Side-chain swaps in a minibinder against glucosamine 6-phosphate N-acetyltransferase

Target, glucosamine 6-phosphate N-acetyltransferase from Lichtheimiaceae: MSNTIERYQNLQIHRAKTLEDKKKCESVRIKVFVEELGYPRELRGLDSRDATAIILLATVDDIKDGVKNTPIGTIRMVPSKDDNHSGTLSRLAVLSQVRGKGIGGKLIHALEVAAKEEGRKAIMLECQAHKRGYYETMGFVLEDDTIHMRVGAPHQQLWKRV

Starting binder: MLSEAEIEALFVDYAFFVYQALHLDTDDPEVRRFIYVLFIRYLLRRYGANPEEVAKARRVFRRKDRIQEAYVRRRR

The predicted pose of the binder on its target:
């Protein structure tokens, strides 16, 4: 439902190609993973994989502060080393103040469109087995039952064809 | 104050972000130990973990490390 007095309006999602846009994506990663979750800052900045990745930036207009194009979400796909036709979804982050509005799903959908435009056939992700349901609601499927143990915890790979 | 189950959930989430961020090979026991040391610092810094909570984290790590080592051995 649209609300004319909503603080955050005019959601836009676009490919982050410039260093400026990539820094905006980094700021969202820092706010979520470092400030909210407390993870080490060194691990959440731009890294070498960002140079070849599809990175998307989600922005909104902050009506209360009068600021346009405020960064509030990001997602990344890195080309898979195992084949030339897929990519790995990572670095999905949405600021807490705009969660629960379907922005994560819109970021995933936009990534599918961008992946198709780049000639990719599929998107893969690895997740903890107990978090699989969220991605299944987004149309990802478990294509085999292989369990990938990481530090004694089960993980599974999910795939979505684009 | 944190239960062992809560510490286990925190550890699994923390380890996931670390090994993915650094592209670490979790089959390597030195990598797992490195992640554990970082996790202890995280518990102390973020949650103010007391000695009982640190002991719970050690039990969690020892259990998961043994599970991973068994998995690595069976995969060969």
């Amino acid at each position: 439902m649209s609300n004319t007095i909503e603080r955050y309006q005019n959601l836009q999602i676009h490919r982050a190609k410039t260093l400026e846009d990539k820094k905006k994506c980094e700021s969202v990663r820092i706010k979520v993973f470092v400030e909210e979750l407390g993870y080490p800052r060194e691990l959440r900045g731009l890294d070498s994989r960002d140079a070849t990745a599809i990175i998307l930036l989600a922005t909104v207009d902050d009506i209360k502060d009068g600021v346009k194009n405020t960064p509030i979400g990001t997602i990344r796909m890195v080309p898979s080393k195992d084949d030339n036709h897929s990519g790995t979804l990572s670095r999905l982050a949405v600021l807490s103040q705009v969660r629960g509005k379907g922005i994560g799903g819109k970021l995933i959908h936009a990534l599918e469109v961008a992946a198709k435009e780049e000639g990719r056939k599929a998107i893969m992700l690895e997740c903890q087995a107990h978090k699989r349901g969220y991605y299944e609601t987004m149309g990802f499927v478990l294509e085999d039952d292989t369990i990938h143990m990481r530090v004694g915890a089960p993980h599974q790979q999910l795939w979505k064809r684009v | 104050m944190l239960s062992e189950a809560e510490i286990e959930a925190l550890f699994v989430d923390y380890a996931f972000f670390v090994y993915q961020a650094l592209h670490l090979d979790t089959d390597d026991p030195e990598v797992r130990r490195f992640i554990y040391v970082l996790f202890i610092r995280y518990l102390l810094r973020r949650y103010g973990a007391n000695p009982e909570e640190v002991a719970k984290a050690r039990r969690v790590f020892r259990r998961k490390d043994r599970i991973q080592e068994a998995y690595v051995r069976r995969r060969r």

All structures and binding effects here are computed estimates, untested by experiment.

Step 1. Carrying V18F/Q68R, the binder was predicted to be much weaker than the parent, the starting design. Its Val18 had only grazed target Leu43, whereas its Gln68, on helix 3, had hydrogen-bonded to the backbone of target Met149, Val151 and Gly152. Arginine may fit that spot poorly, but no reliable complex emerged to show which swap hurt.

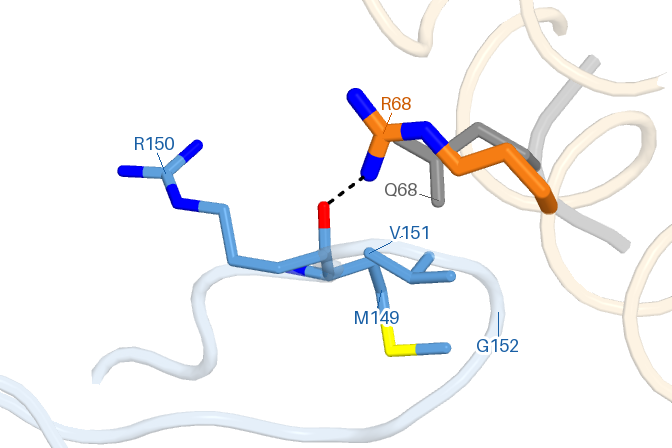
Q68R beside target Met149, Arg150, Val151 and Gly152, with the old side chain gray, the new one orange and target residues blue. These views use one predicted model apiece and draw its polar contacts as dashes; the text counts only contacts that most of the models share.

Step 2. The computed outcome for F11N/R32K, relative to the parent, was a large loss. Binder Phe11 on helix 1 and Arg32 on helix 2 had both rested against target Val151. The variant's placement was uncertain, but polar asparagine is plausibly a poor substitute for a ring covering valine.

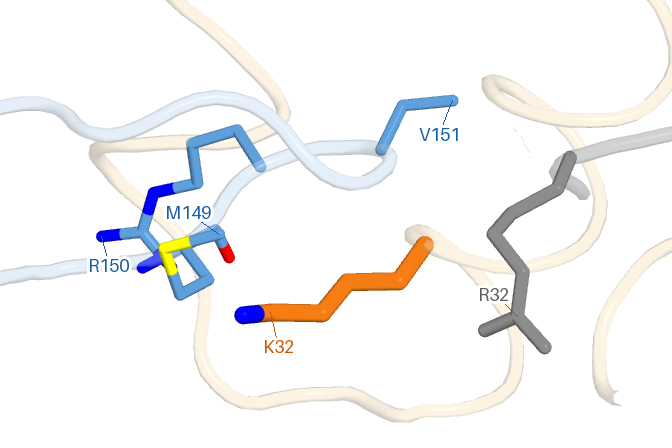
R32K, laid onto the parent's pose, near target Met149, Arg150 and Val151.

Step 3. For the V12I/F16P variant, the modeled interface bound worse. On helix 1, Ile12 still touched target Gln128 but not Ala153. Pro16 hardly reached the target, where Phe16 had lain against Glu126 and His155. Proline also strains helices, which might explain why binder Asp13 lost its hydrogen bond to target Gln128.

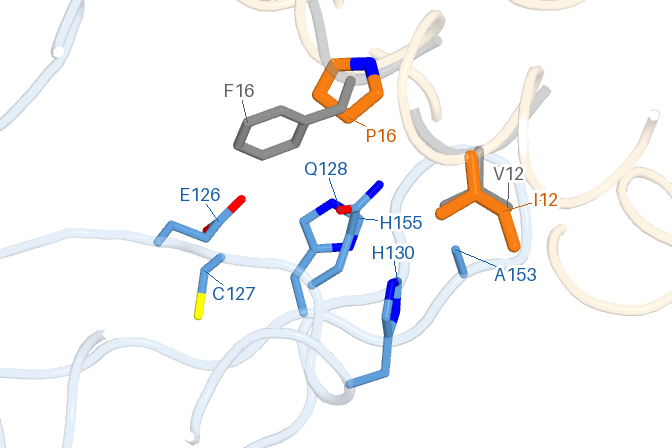
V12I/F16P near target Glu126, Gln128, Ala153 and His155.

Step 4. With F16W/R46K, the binder was probably stronger than the parent, and both swaps were kept. Trp16 lay against target His155, though in this model it missed Glu126. On helix 2, Lys46 preserved arginine's hydrogen bond to the target's Glu36 backbone. The broader ring may cover the histidine better, but the contacts gave no clear explanation.

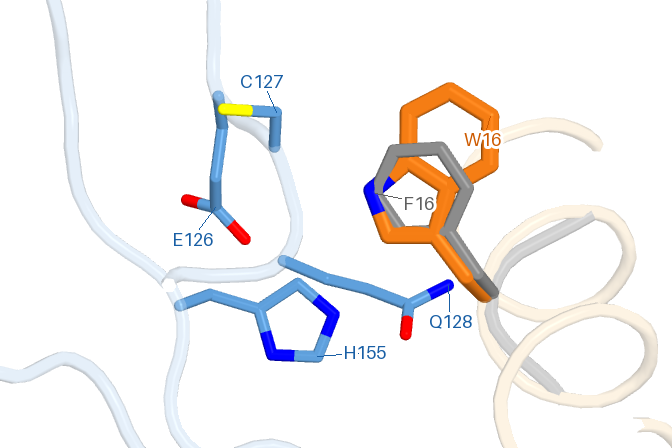
F16W near target Glu126, Gln128 and His155.

Step 5. Against the new parent, the predicted result of F11S/D13E was a loss. Glu13 retained aspartate's hydrogen bond to target Gln128 and salt bridge with Lys131. Little Ser11 no longer reached target Val151, and binder Trp16 came off target His155. Lost hydrophobic cover seemed the likelier cause.

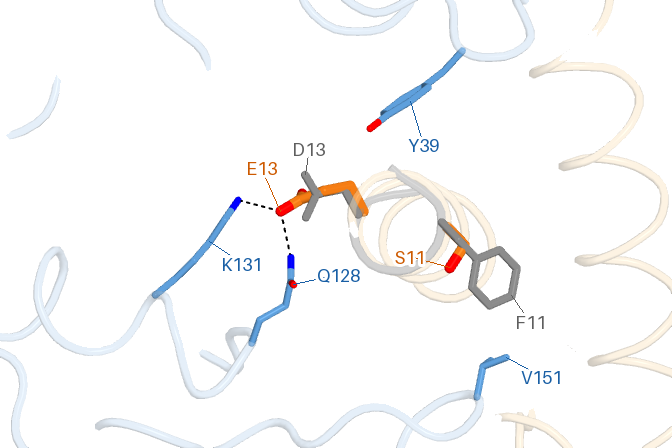
F11S/D13E with target Tyr39, Gln128, Lys131 and Val151.

Step 6. The F17A/A55E interface bound better in the models, and this variant became the parent. Phe17, on helix 1, had leaned on target Phe33, Tyr39 and Leu43. Ala17 kept only Tyr39 of these but added a backbone hydrogen bond to target Arg44, which binder Gln20 now also engaged. Removing the ring perhaps made room for that arginine. Position 55, on helix 3, made no lasting contact before or after.

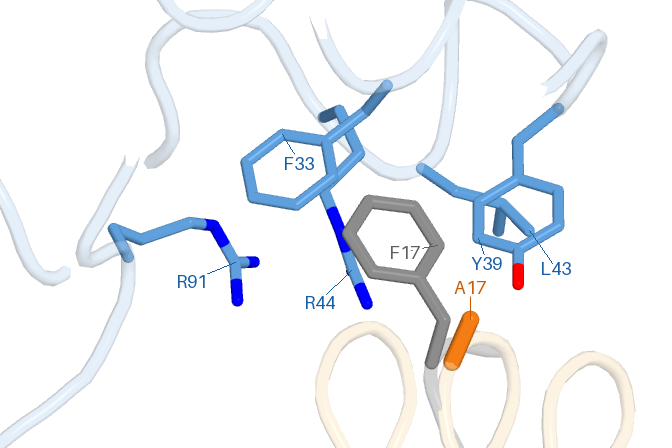
F17A among target Phe33, Tyr39, Leu43, Arg44 and Arg91.

Step 7. Carrying W16E/Q68Y, the binder was expected to be far weaker than the parent, and it had no dependable pose. In the parent's latest model, Trp16 spanned target Glu126, Arg150 and His155. Glutamate would remove that ring and put acid beside acid, while tyrosine would replace the backbone-binding amide of binder Gln68. Either could have been costly.

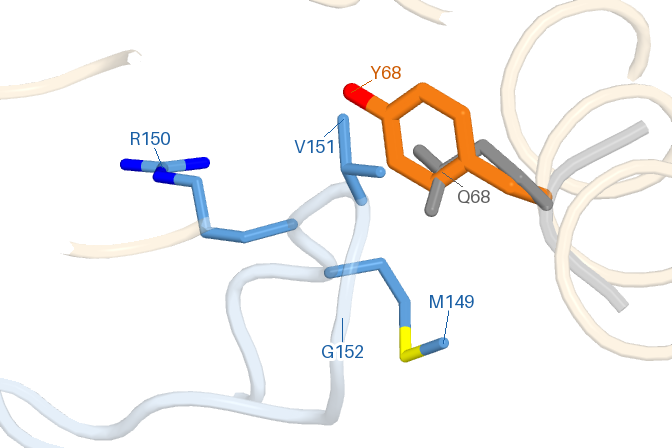
Q68Y beside target Met149, Arg150, Val151 and Gly152.

Step 8. The modeled outcome for D13E/I35V/Y47H/Y71E was a steep drop from the parent. Glu13 kept its target partners, and Glu71 touched target Met149 as tyrosine had. Val35 gave up a faint contact with target Val151, and position 47 stayed off the interface. The larger changes were indirect: binder Tyr19 left target Arg150, and binder Gln20 lost target Arg44. No single swap clearly accounted for this.

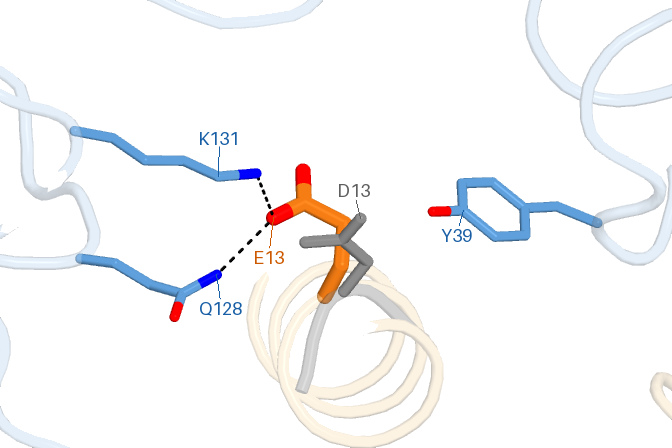
D13E near target Tyr39, Gln128 and Lys131.

Step 9. For D13L/I67W, predicted binding was much worse, with no trustworthy complex. Leucine cannot reproduce the polar bonds of binder Asp13 to target Gln128 and Lys131. Binder Ile67, on helix 3, had sat against target Gly152, where tryptophan may be too bulky.

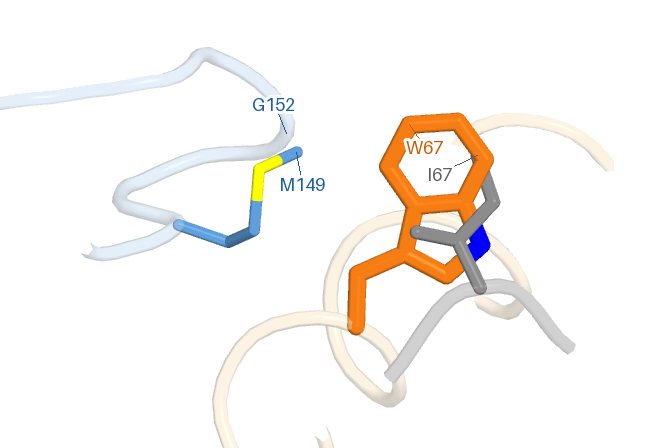
I67W near target Met149 and Gly152.

Step 10. With Q20S/K46Q, the binder was probably weaker than the parent. Gln20 had hydrogen-bonded to target Arg44 and, through a backbone bond, to Arg49, and the shorter Ser20 held neither. Gln46 only brushed target Glu36 through Gly38, losing lysine's bond to the backbone there. Reach and positive charge plausibly both matter for meeting a carbonyl at that helix end.

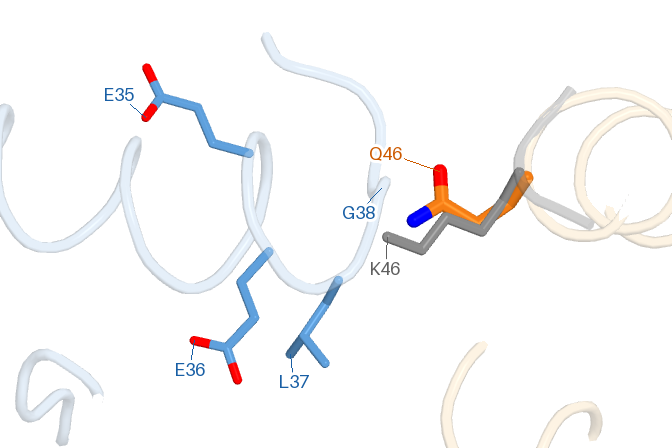
K46Q near target Glu35, Glu36, Leu37 and Gly38.

Step 11. Compared with the parent, A15I/Y42F came out as a predicted loss. On helix 1, Ile15 added target Arg150 to alanine's Val151 contact, but neighboring Trp16 shifted from target Arg150 toward Cys127 and Gln128. On helix 2, Phe42 still covered target Gly38 and Tyr39 but lacked tyrosine's hydrogen bond to the Leu37 backbone. Crowding or the missing hydroxyl could explain it.

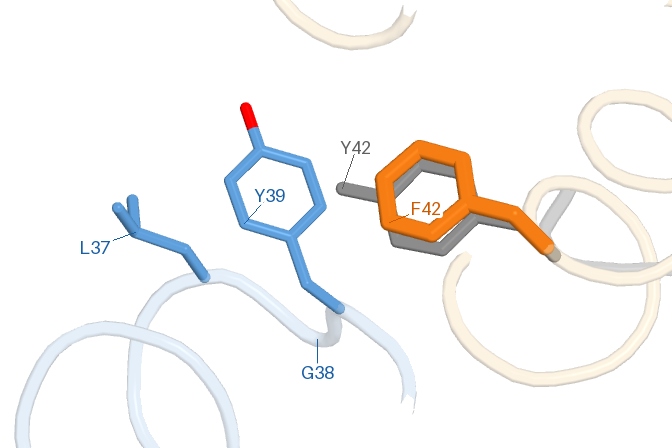
Y42F beside target Leu37, Gly38 and Tyr39.

Step 12. The A15Q/Y19F/Y42S/K46Q interface bound far worse by prediction. Gln15 gained a hydrogen bond to target His155, but Phe19 lost tyrosine's bond to target Arg150, and Gln46 again missed the target's Glu36 backbone. Ser42 bonded to the target's Gly38 backbone while giving up Leu37 and the ring's packing. The losses apparently outweighed the new bonds.

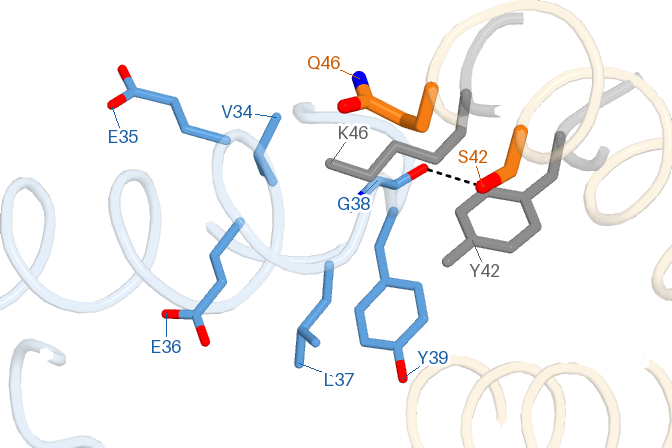
Y42S/K46Q along target Glu36, Leu37, Gly38 and Tyr39.

Step 13. Carrying A21G/Q68Y, the binder was likely much weaker than the parent. Gly21 kept the backbone hydrogen bond to target Arg49 but lost alanine's contact with Leu43, and glycine tends to loosen helices. Tyr68 lay along the target's Met149 to Gly152 stretch yet bonded only to Met149, and binder Arg32 and Ile67 lost their contacts there. A ring seemingly could not replace the amide.

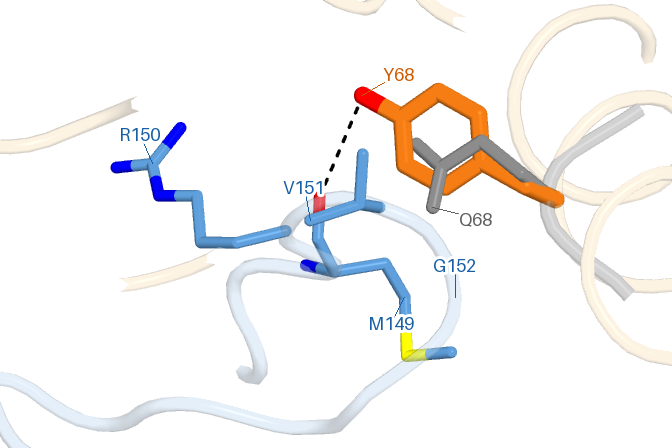
Q68Y against target Met149, Arg150, Val151 and Gly152.

Step 14. The computed outcome for Y19K/Q20I/A21E/Q68L was a large loss against the parent, without a credible pose. Lys19 would set a positive charge beside target Arg150, and Glu21 would bring an acid to target Leu43. The side chains of Ile20 and Leu68 cannot form glutamine's hydrogen bonds. Any of these might have contributed.

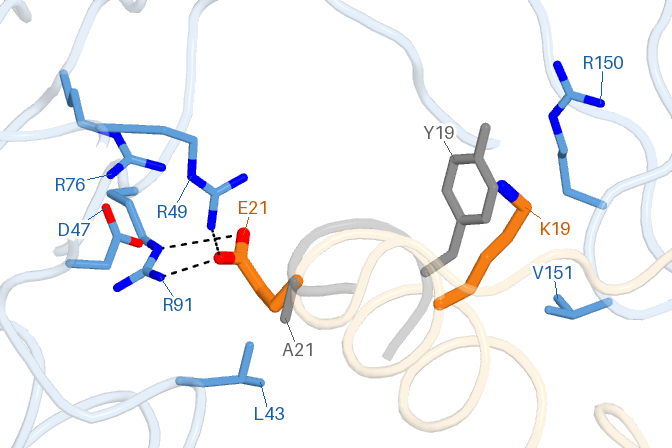
Y19K/A21E near target Leu43, Arg49, Arg150 and Val151.

Step 15. For Q20E/I40L/L44R/Y71D, the modeled interface bound better, and all of these swaps were carried forward. Where Gln20 had offered neutral hydrogen bonds, Glu20 formed salt bridges with target Arg44, Arg49 and Arg91. Binder positions 40 and 44, on helix 2, stayed clear of the target, and Asp71 kept touching target Met149. Charge pairing was the most plausible reason, though Q20E was never tested alone.

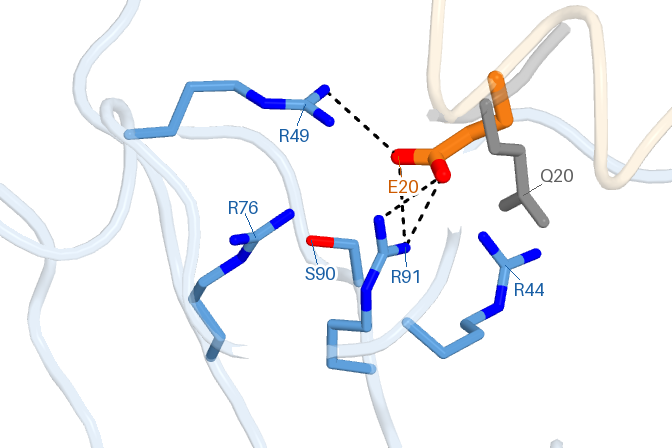
Q20E among target Arg44, Arg49, Arg76, Ser90 and Arg91.

Step 16. With L22I/Y42F/K46F/Q68D, the binder was predicted to be far weaker than the parent and could not be placed reliably. Ile22 reshaped the side chain facing target Leu43. Phe42, Phe46 and Asp68 each removed a hydrogen-bond donor from a position that had bound target backbone, a likely cumulative cost.

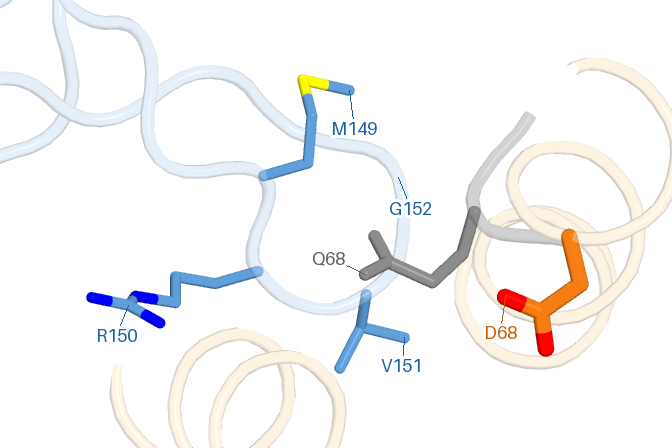
Q68D, laid onto the parent's pose, beside target Met149, Arg150, Val151 and Gly152.

The best design came from step 15 and carried F16W/F17A/Q20E/I40L/L44R/R46K/A55E/Y71D. Its interface was modeled with confidence, and it was predicted to bind far better than the start.

Final binder: MLSEAEIEALFVDYAWAVYEALHLDTDDPEVRRFIYVLFLRYLRRKYGANPEEVEKARRVFRRKDRIQEADVRRRR

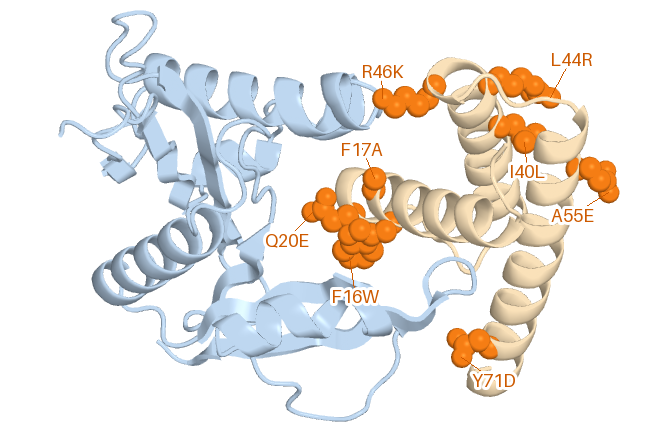
The final complex, with the target pale blue, the binder pale orange and side chains that differ from the start as orange spheres.

Since swaps always came in groups, preferences at single positions are inferences. On helix 1, the predictions favor glutamate at binder position 20, facing target Arg44, Arg49 and Arg91, with small alanines at 15, 17 and 21. They favor aromatic rings nearby: Phe11 on target Val151, Trp16 on His155, and Tyr19 with its hydroxyl on Arg150. Binder Asp13 supplies the acid for target Gln128 and Lys131.

On the other helices, the models favor hydrogen-bond donors for the target's exposed backbone: binder Tyr42 for Leu37, lysine or arginine at 46 for Glu36, and Gln68 for Met149, Val151 and Gly152. Every variant that replaced Gln68 was predicted to bind far worse. The predictions argue against stripping these donors, losing the rings at binder positions 11, 16 and 19, putting proline or glycine into helix 1, or adding bulk at 15 and 67.